Researcher: What is the target, and where does the binder sit on it?

Modeller: The target is the enamine deaminase RidA from Alphaproteobacteria. The site comprises a helical stretch near its N-terminus and several neighbouring loops. Every structure and binding effect discussed here is computed, not measured.

Researcher: The target sequence is: MTKRAIVPPEFRAAAEQLKMSPAIVSGDHVFLTGVTGSDAQGHMPGDPETQIRNAFEKIGLVLRAGGLTFRSVVEMTTYHVGLRDHFDLFDAIRLECFSEPYPAWTAVEVAGLRREGAIVEIRVIASNDPGG

The starting design, a 73-residue minibinder, is: SNVQTFVFRIDREDRDRVQRSLDSIIANFNAEQADTDKRVSATFEDDGDETVGTVYFYGKNFDARDFFYFVMQ

In silico complex, binder last:
């Protein structure tokens, strides 16, 4: 079984140096590396809404690089610092991104995330079907 | 040399976008490291249909992964 990386050019150097991929195509599915809510300049905003929206924007960027959309997402796992403080906000924003049939979803609270200041990390698995 | 480097290649048509993104991230990383000796810089040079980027890491005990996590996370 062969696999193929999806690497937006902005992430080429980081993917090569870190020896990890923004996404991997394997058969009928595409597996994305989890993302946090840092902005395009690498800064982690203090505002939870901004972090959540930034994280979904980065997922969208990687999906589009693979010819996919949010409709392609079949599974989402989310990791939260302070889950109960921000869950209703997260839930509202995710509904802006997804439509029926909604992806499978697991949300958990964690003690911390690798990126300092991050309150959310989002990992998705997508169907490798550009028709959506 | 006391300078770590990392070399990568992109399509030339992507150079302006990638260079602007990387230069901005470098500026923010260096600002966050202002009280350390750690600094990053990058150069870009076209090579036919590709652009070669070189990232330079300055400072003692600089783990280059700290910068690349800053880029990707």
């Amino acid at each position: 079984m062969t696999k193929r990386a999806i690497v937006p050019p902005e992430f080429r150097a980081a993917a090569e140096q870190l020896k990890m991929s923004p996404a991997i195509v394997s058969g009928d599915h595409v597996f994305l590396t989890g993302v946090t809510g840092s902005d395009a300049q690498g800064h982690m905003p203090g505002d939870p809404e901004t972090q959540i929206r930034n994280a979904f924007e980065k997922i969208g960027l990687v999906l589009r690089a693979g010819g996919l959309t949010f409709r392609s997402v079949v599974e989402m796992t989310t990791y939260h610092v302070g889950l109960r403080d921000h869950f209703d906000l997260f839930d509202a924003i995710r509904l802006e991104c997804f439509s029926e049939p909604y992806p499978a979803w697991t949300a958990v609270e964690v003690a911390g995330l690798r990126r300092e200041g991050a309150i959310v990390e989002i990992r998705v698995i997508a169907s490798n079907d550009p028709g959506g | 040399s006391n300078v770590q480097t990392f070399v990568f290649r992109i399509d030339r048509e992507d150079r302006d976008r990638v260079q602007r993104s990387l230069d901005s991230i470098i500026a923010n990383f260096n600002a966050e490291q202002a009280d350390t000796d750690k600094r990053v810089s990058a150069t870009f040079e076209d090579d036919g249909d590709e652009t070669v980027g070189t990232v330079y890491f300055y400072g003692k005990n600089f783990d280059a992964r700290d910068f690349f996590y800053f880029v990707m996370q």

In the binder's second helix, Phe68 rests against target Ala13, Ala14, Gln17 and Leu18. Is the F68L variant predicted to be the better binder?

Modeller: No, it is predicted to be worse, so the starting design remains the running best. The variant cannot be placed reliably on the target. Leucine may cover this patch less fully than a broad aromatic ring.

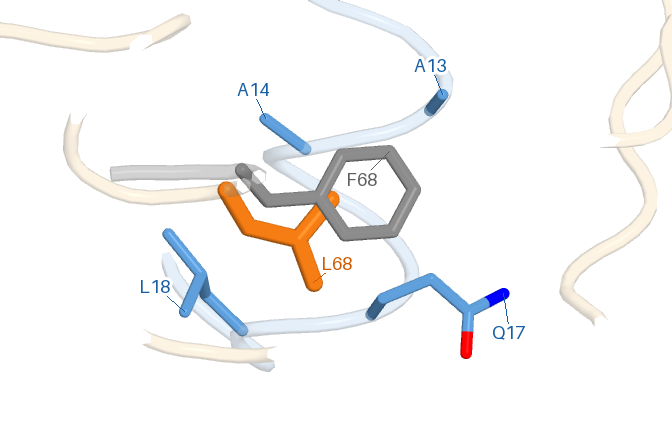
F68L beside target Ala13, Ala14, Gln17 and Leu18, with the old side chain gray, the new one orange and target residues blue. In every panel, a dashed line is a polar contact in that particular model; some don't hold up in repeat predictions, and the text doesn't count them.

Researcher: Binder Ser1, at the chain's tip, has no stable contact with the target. What effect does S1D have on affinity?

Modeller: No discernible effect is predicted, and Ser1 stays. Aspartate also finds no steady partner, which probably explains why its charge matters little.

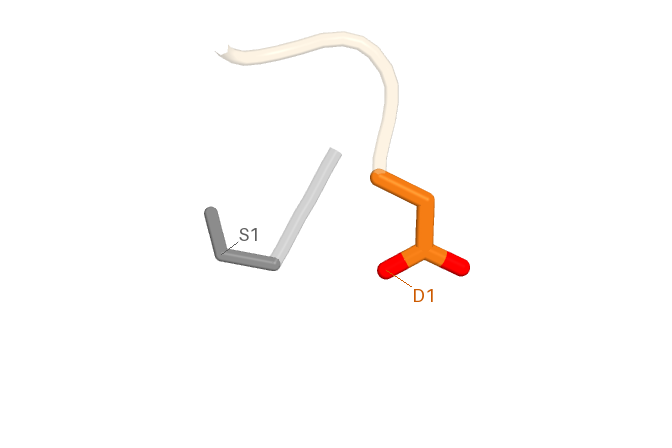
S1D with the old binder laid onto the new pose and no target residue near enough to draw.

Researcher: Phe6, on the binder's first strand, lies against target Ala13, Glu16 and Gln17. How would binding shift with F6H?

Modeller: It is predicted to strengthen, and F6H enters the running best. Histidine keeps those contacts and adds hydrogen bonds to Glu16 and Gln17, so a polar ring seems to suit these polar neighbours. Binder Phe8 also gains contact with target Arg12, and binder Val18 with target Glu10.

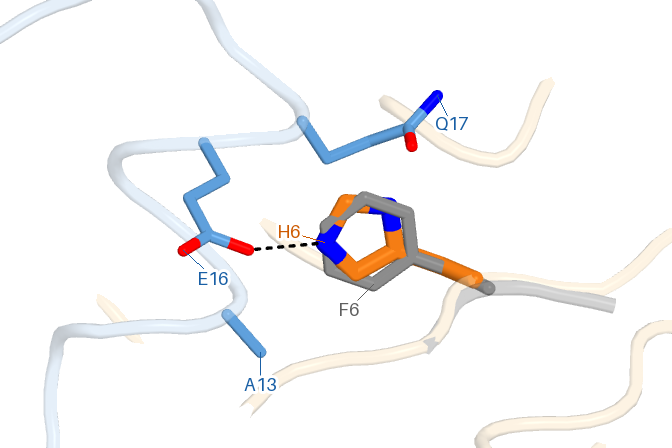
F6H with target Ala13, Glu16 and Gln17.

Researcher: Arg65, in the binder's second helix, touches target Leu18. Does R65K make the binder stick better?

Modeller: No, predicted binding stays roughly where it was, and Arg65 is retained. Lysine also touches Leu18, presumably because both side chains offer a long hydrocarbon stem.

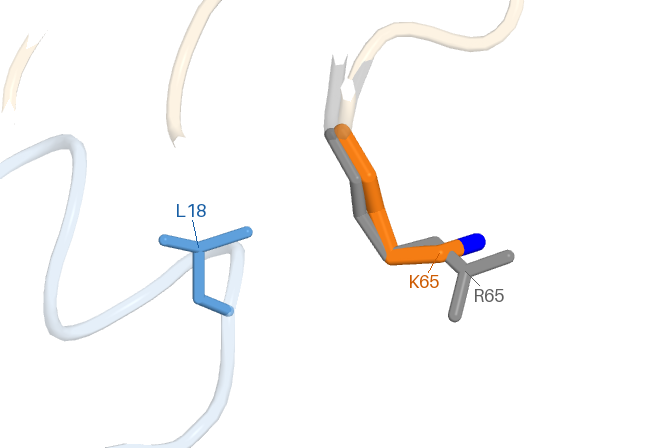
R65K next to target Leu18.

Researcher: Further along that helix, binder Met72 meets target Ala14, Leu18, Met20 and Pro22. Should M72I go into an affinity-maturation round?

Modeller: It is optional, since modelled binding seems unaffected, and the running best keeps methionine. Isoleucine holds on to Ala14 and trades the other contacts for target Phe11. One set of hydrophobic contacts may compensate for the other.

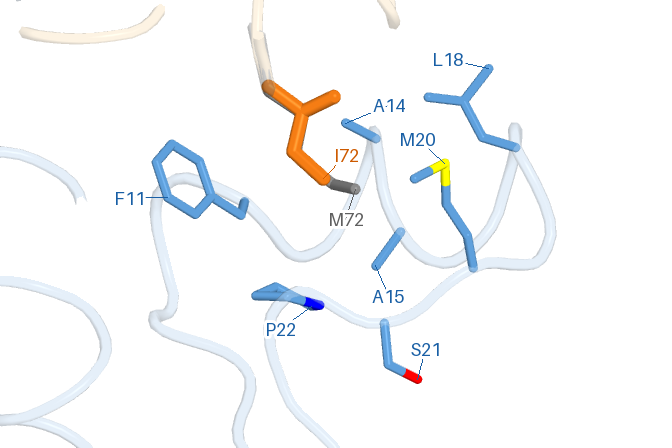
M72I among target Phe11, Ala14, Ala15, Leu18, Met20, Ser21 and Pro22.

Researcher: Val18, in the binder's first helix, sits against target Pro9 and Glu10. What is the expected outcome of V18E?

Modeller: Greatly diminished binding is expected, so Val18 stays. No trustworthy bound arrangement emerges. A likely cause is that glutamate brings a negative charge into a nonpolar contact, close to the already negative Glu10.

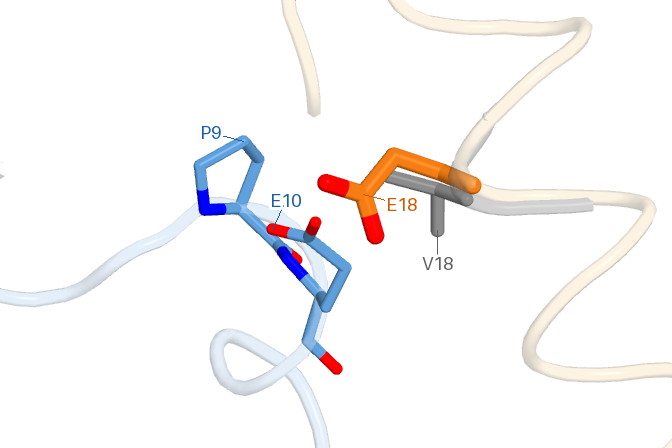
V18E laid onto the earlier design's pose, with target Pro9 and Glu10.

Researcher: Tyr69, in the binder's second helix, leans on target Leu18 and Arg114. Is Y69S predicted to bind better?

Modeller: No, it is predicted to be comparable and is not carried forward. Serine gives up the ring's packing but forms a hydrogen bond to Arg114, which may offset the loss.

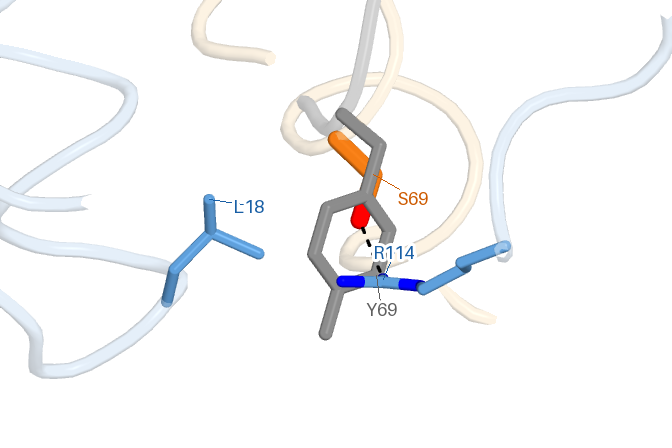
Y69S with target Leu18 and Arg114.

Researcher: Binder Phe68 covers target Ala13, Ala14, Gln17 and Leu18, while binder Tyr69 reaches target Leu18 and Arg114. Evaluate the effect of F68V/Y69Q on affinity.

Modeller: Computed affinity decreases sharply, and neither mutation is kept. The complex is too uncertain for new contacts to be described. Given F68L, losing the ring at binder position 68 is a plausible cause, but this variant cannot separate the two mutations.

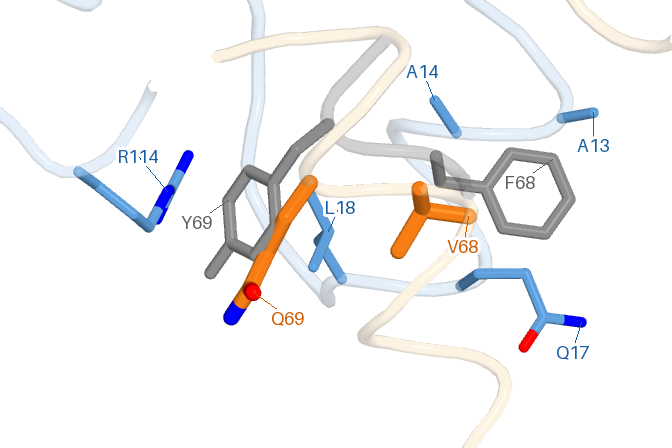
F68V/Y69Q with target Ala13, Ala14, Gln17, Leu18 and Arg114.

Researcher: Binder Arg65 and Tyr69 share target Leu18, and the tyrosine also touches target Arg114. How would binding shift if the binder took on R65M/Y69F?

Modeller: It is predicted to weaken, so the running best stands. Methionine still meets Leu18, phenylalanine meets only Arg114, and binder Val18 loses target Glu10. Both mutations remove polar groups, including a hydroxyl that could bond to Arg114. That may be the cost, though neither can be blamed alone.

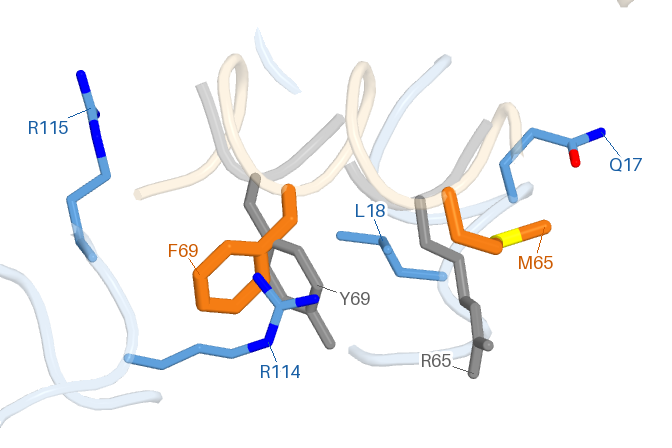
R65M/Y69F with target Gln17, Leu18, Arg114 and Arg115.

Researcher: Glu32, in the binder's first helix, only grazes target His43. Does E32I help the binder stick?

Modeller: No, modelled binding is about the same, and Glu32 remains. Isoleucine makes no lasting target contact, suggesting that this position is too peripheral to contribute much.

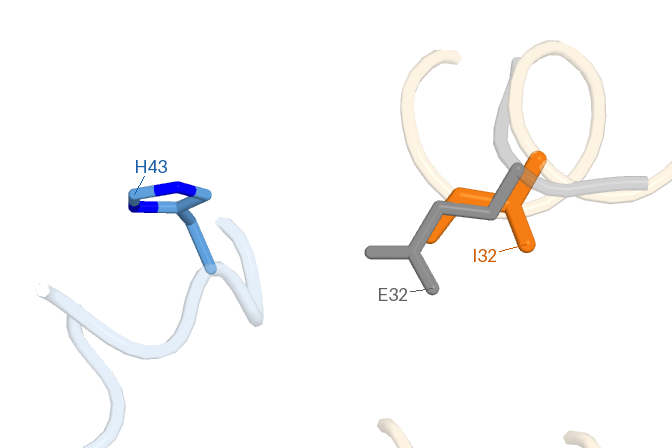
E32I with target His43.

Researcher: Binder Arg65 touches target Leu18, and binder Phe68 spans target Ala13, Ala14, Gln17 and Leu18. Does R65H/F68Y belong in a maturation round?

Modeller: It is optional; binding seems unaffected in the predictions, and the pair is not adopted. Tyrosine preserves the phenylalanine's contacts, consistent with a preference for an aromatic ring. The new histidine touches Leu18 and hydrogen-bonds to the Gln17 backbone. However, binder His6 loses target Ala13 and Glu16, including its hydrogen bond to the latter, so gains and losses may cancel.

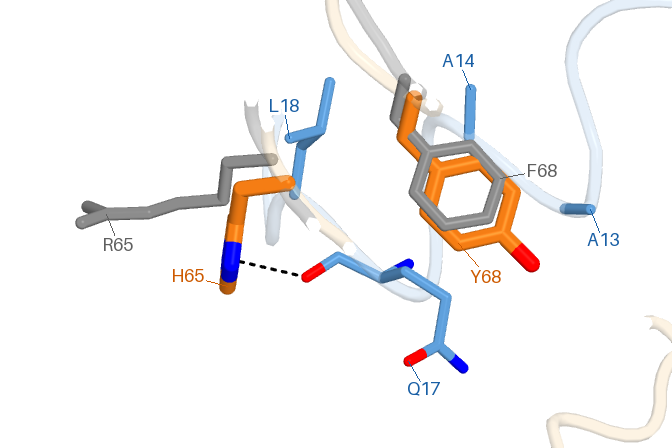
R65H/F68Y with target Ala13, Ala14, Gln17 and Leu18.

Researcher: Leu22, in the binder's first helix, has no consistent target partner. What outcome is expected from L22H?

Modeller: Improved binding is expected, and L22H joins F6H in the running best. Histidine only brushes target Glu10 and Ala13. Meanwhile, binder Val18, Ser24 and Phe70 lose their packing against target Glu10, Gln41 and Arg115, respectively. These contacts do not explain the gain.

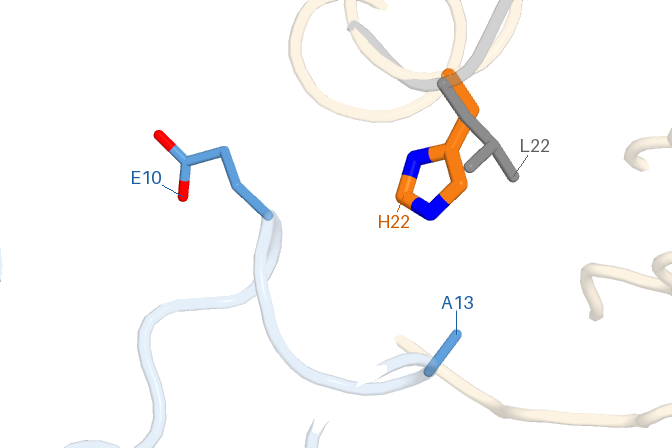
L22H with target Glu10 and Ala13.

Researcher: Binder Val18 now rests on target Pro9 alone. Is the V18L variant predicted to be the better binder?

Modeller: No, it is predicted to be far worse, and valine stays. Leucine reaches both Pro9 and target Glu10, and contacts appear with target Thr36, Gln41 and Arg115. But binder Phe8 and Ile10 both lose target Arg12, and Ile10 also loses Pro9. The longer side chain may push the binder's first strand away. Together with V18E, this suggests little room for anything larger than valine.

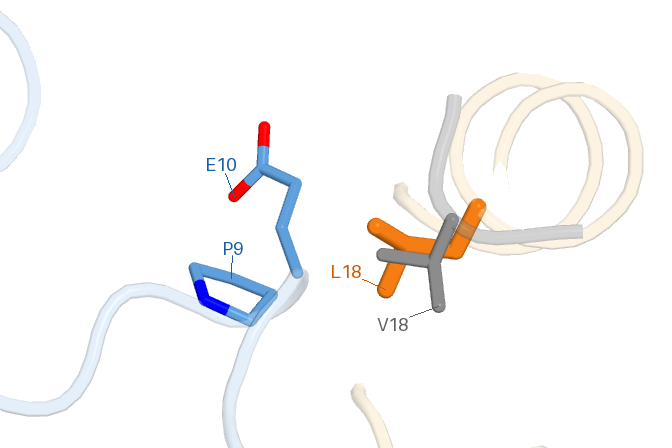
V18L with target Pro9 and Glu10.

Researcher: On that strand, binder Phe8 lies against target Arg12 and Ala13. What does F8I do to affinity?

Modeller: Predicted affinity falls steeply, so Phe8 is retained. Isoleucine keeps only Ala13. Binder Val18 and His22 gain packing on target Glu10, and binder Ser24 on target Gln41. Against that, binder Ile10 loses target Pro9, binder Arg17 no longer packs against Glu10, and binder Tyr69 loses a hydrogen bond to target Arg114. The shorter, branched side chain probably cannot reach Arg12, and the interface seems to resettle.

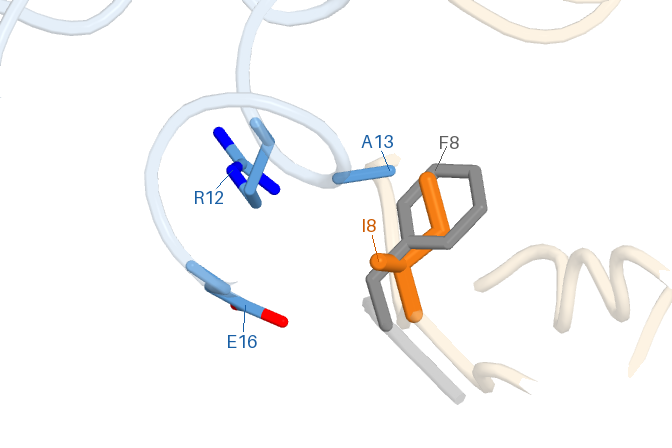
F8I with target Arg12, Ala13 and Glu16.

Researcher: Ser24, in the binder's first helix, skims target Gln41, and Phe70, in its second, sits on target Gly42. How would binding shift with S24G/F70K?

Modeller: It is predicted to strengthen, and both mutations enter the running best. Glycine still just skims Gln41, while lysine lies near target Arg115, a pairing of like charges that would normally be unfavourable. Binder Gln73 gains a backbone-to-backbone hydrogen bond with target Thr36. That may help, but it also appears with V18L, so the explanation is incomplete and neither mutation can take the credit alone.

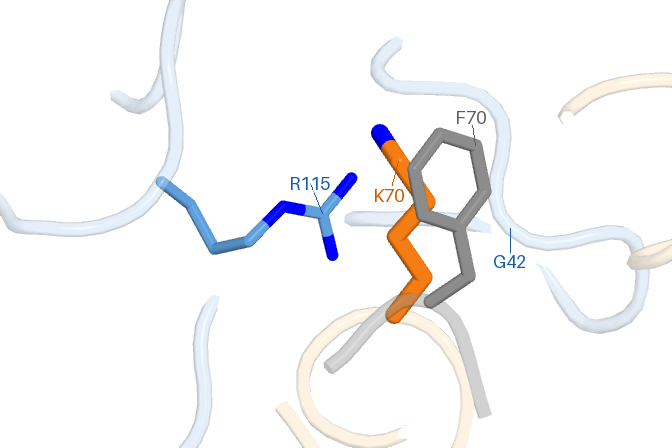
F70K with target Gly42 and Arg115.

Researcher: Ala64, in the binder's second helix, contacts target Gln17. Does A64P make it stick better?

Modeller: No, computed binding holds roughly level, and alanine stays. Proline keeps the Gln17 contact. It often disrupts helices, but may be tolerated here because it sits early in this one.

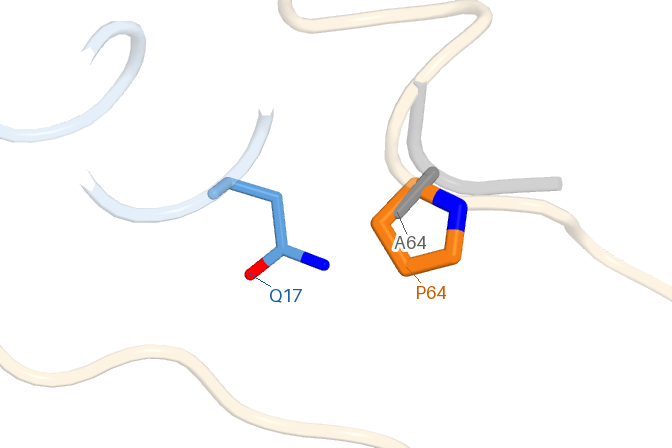
A64P next to target Gln17.

Researcher: On the binder's first strand, Val7 lightly touches target Glu16, and Phe8 lies against target Arg12 and Ala13. Should V7L/F8Y go into a maturation round?

Modeller: No; the predictions suggest it undermines binding, so it is left out. Both new residues keep their predecessors' contacts. However, binder His6 loses its packing against target Glu16 and Gln17, and binder Arg9 loses its backbone hydrogen bond to target Arg12. Extra bulk from either mutation, or both, may displace the strand.

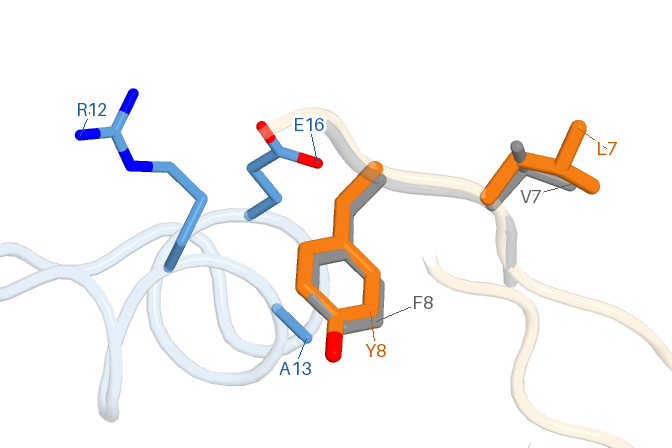
V7L/F8Y with target Arg12, Ala13 and Glu16.

Researcher: Which design is best overall?

Modeller: The one carrying F6H/L22H/S24G/F70K. It is predicted to bind far better than the start, and its interface is modelled with confidence. Its sequence is: SNVQTHVFRIDREDRDRVQRSHDGIIANFNAEQADTDKRVSATFEDDGDETVGTVYFYGKNFDARDFFYKVMQ

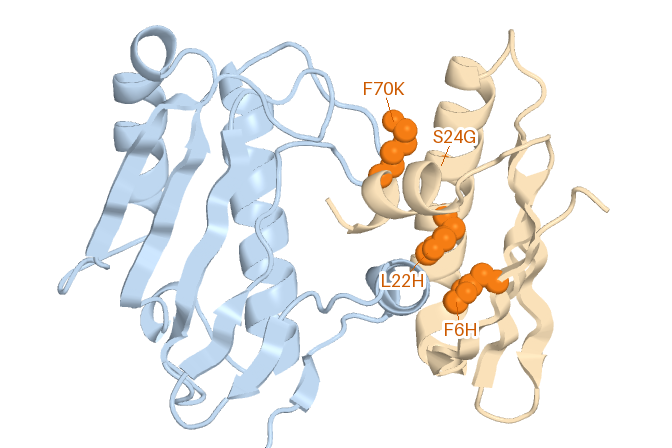
The whole final complex, with the target pale blue, the binder pale orange and side chains that differ from the start as orange spheres.

Researcher: What does this target want from a binder?

Modeller: The predictions favor a close fit around the target's helical stretch from Pro9 to Leu18. On the binder, that means histidine at 6 for hydrogen bonds to target Glu16 and Gln17, phenylalanine at 8 against target Arg12 and Ala13, compact valine at 18 against target Pro9, and an aromatic ring at 68. Binder Arg17 adds a salt bridge to target Glu10, and the binder's Gln73 backbone bonds to target Thr36 and Lys58, though no variant tests either position.

The predictions also favor histidine at binder position 22, and glycine at 24 together with lysine at 70, for reasons the contacts leave unclear. Binder positions 1, 32, 64, 65, 69 and 72 tolerate the single mutations tried. The changes to avoid, on these predictions, are replacing the rings at 8 or 68 with smaller aliphatic side chains, putting a longer or acidic residue at 18, enlarging 7 and 8 together, and making 65 and 69 both nonpolar.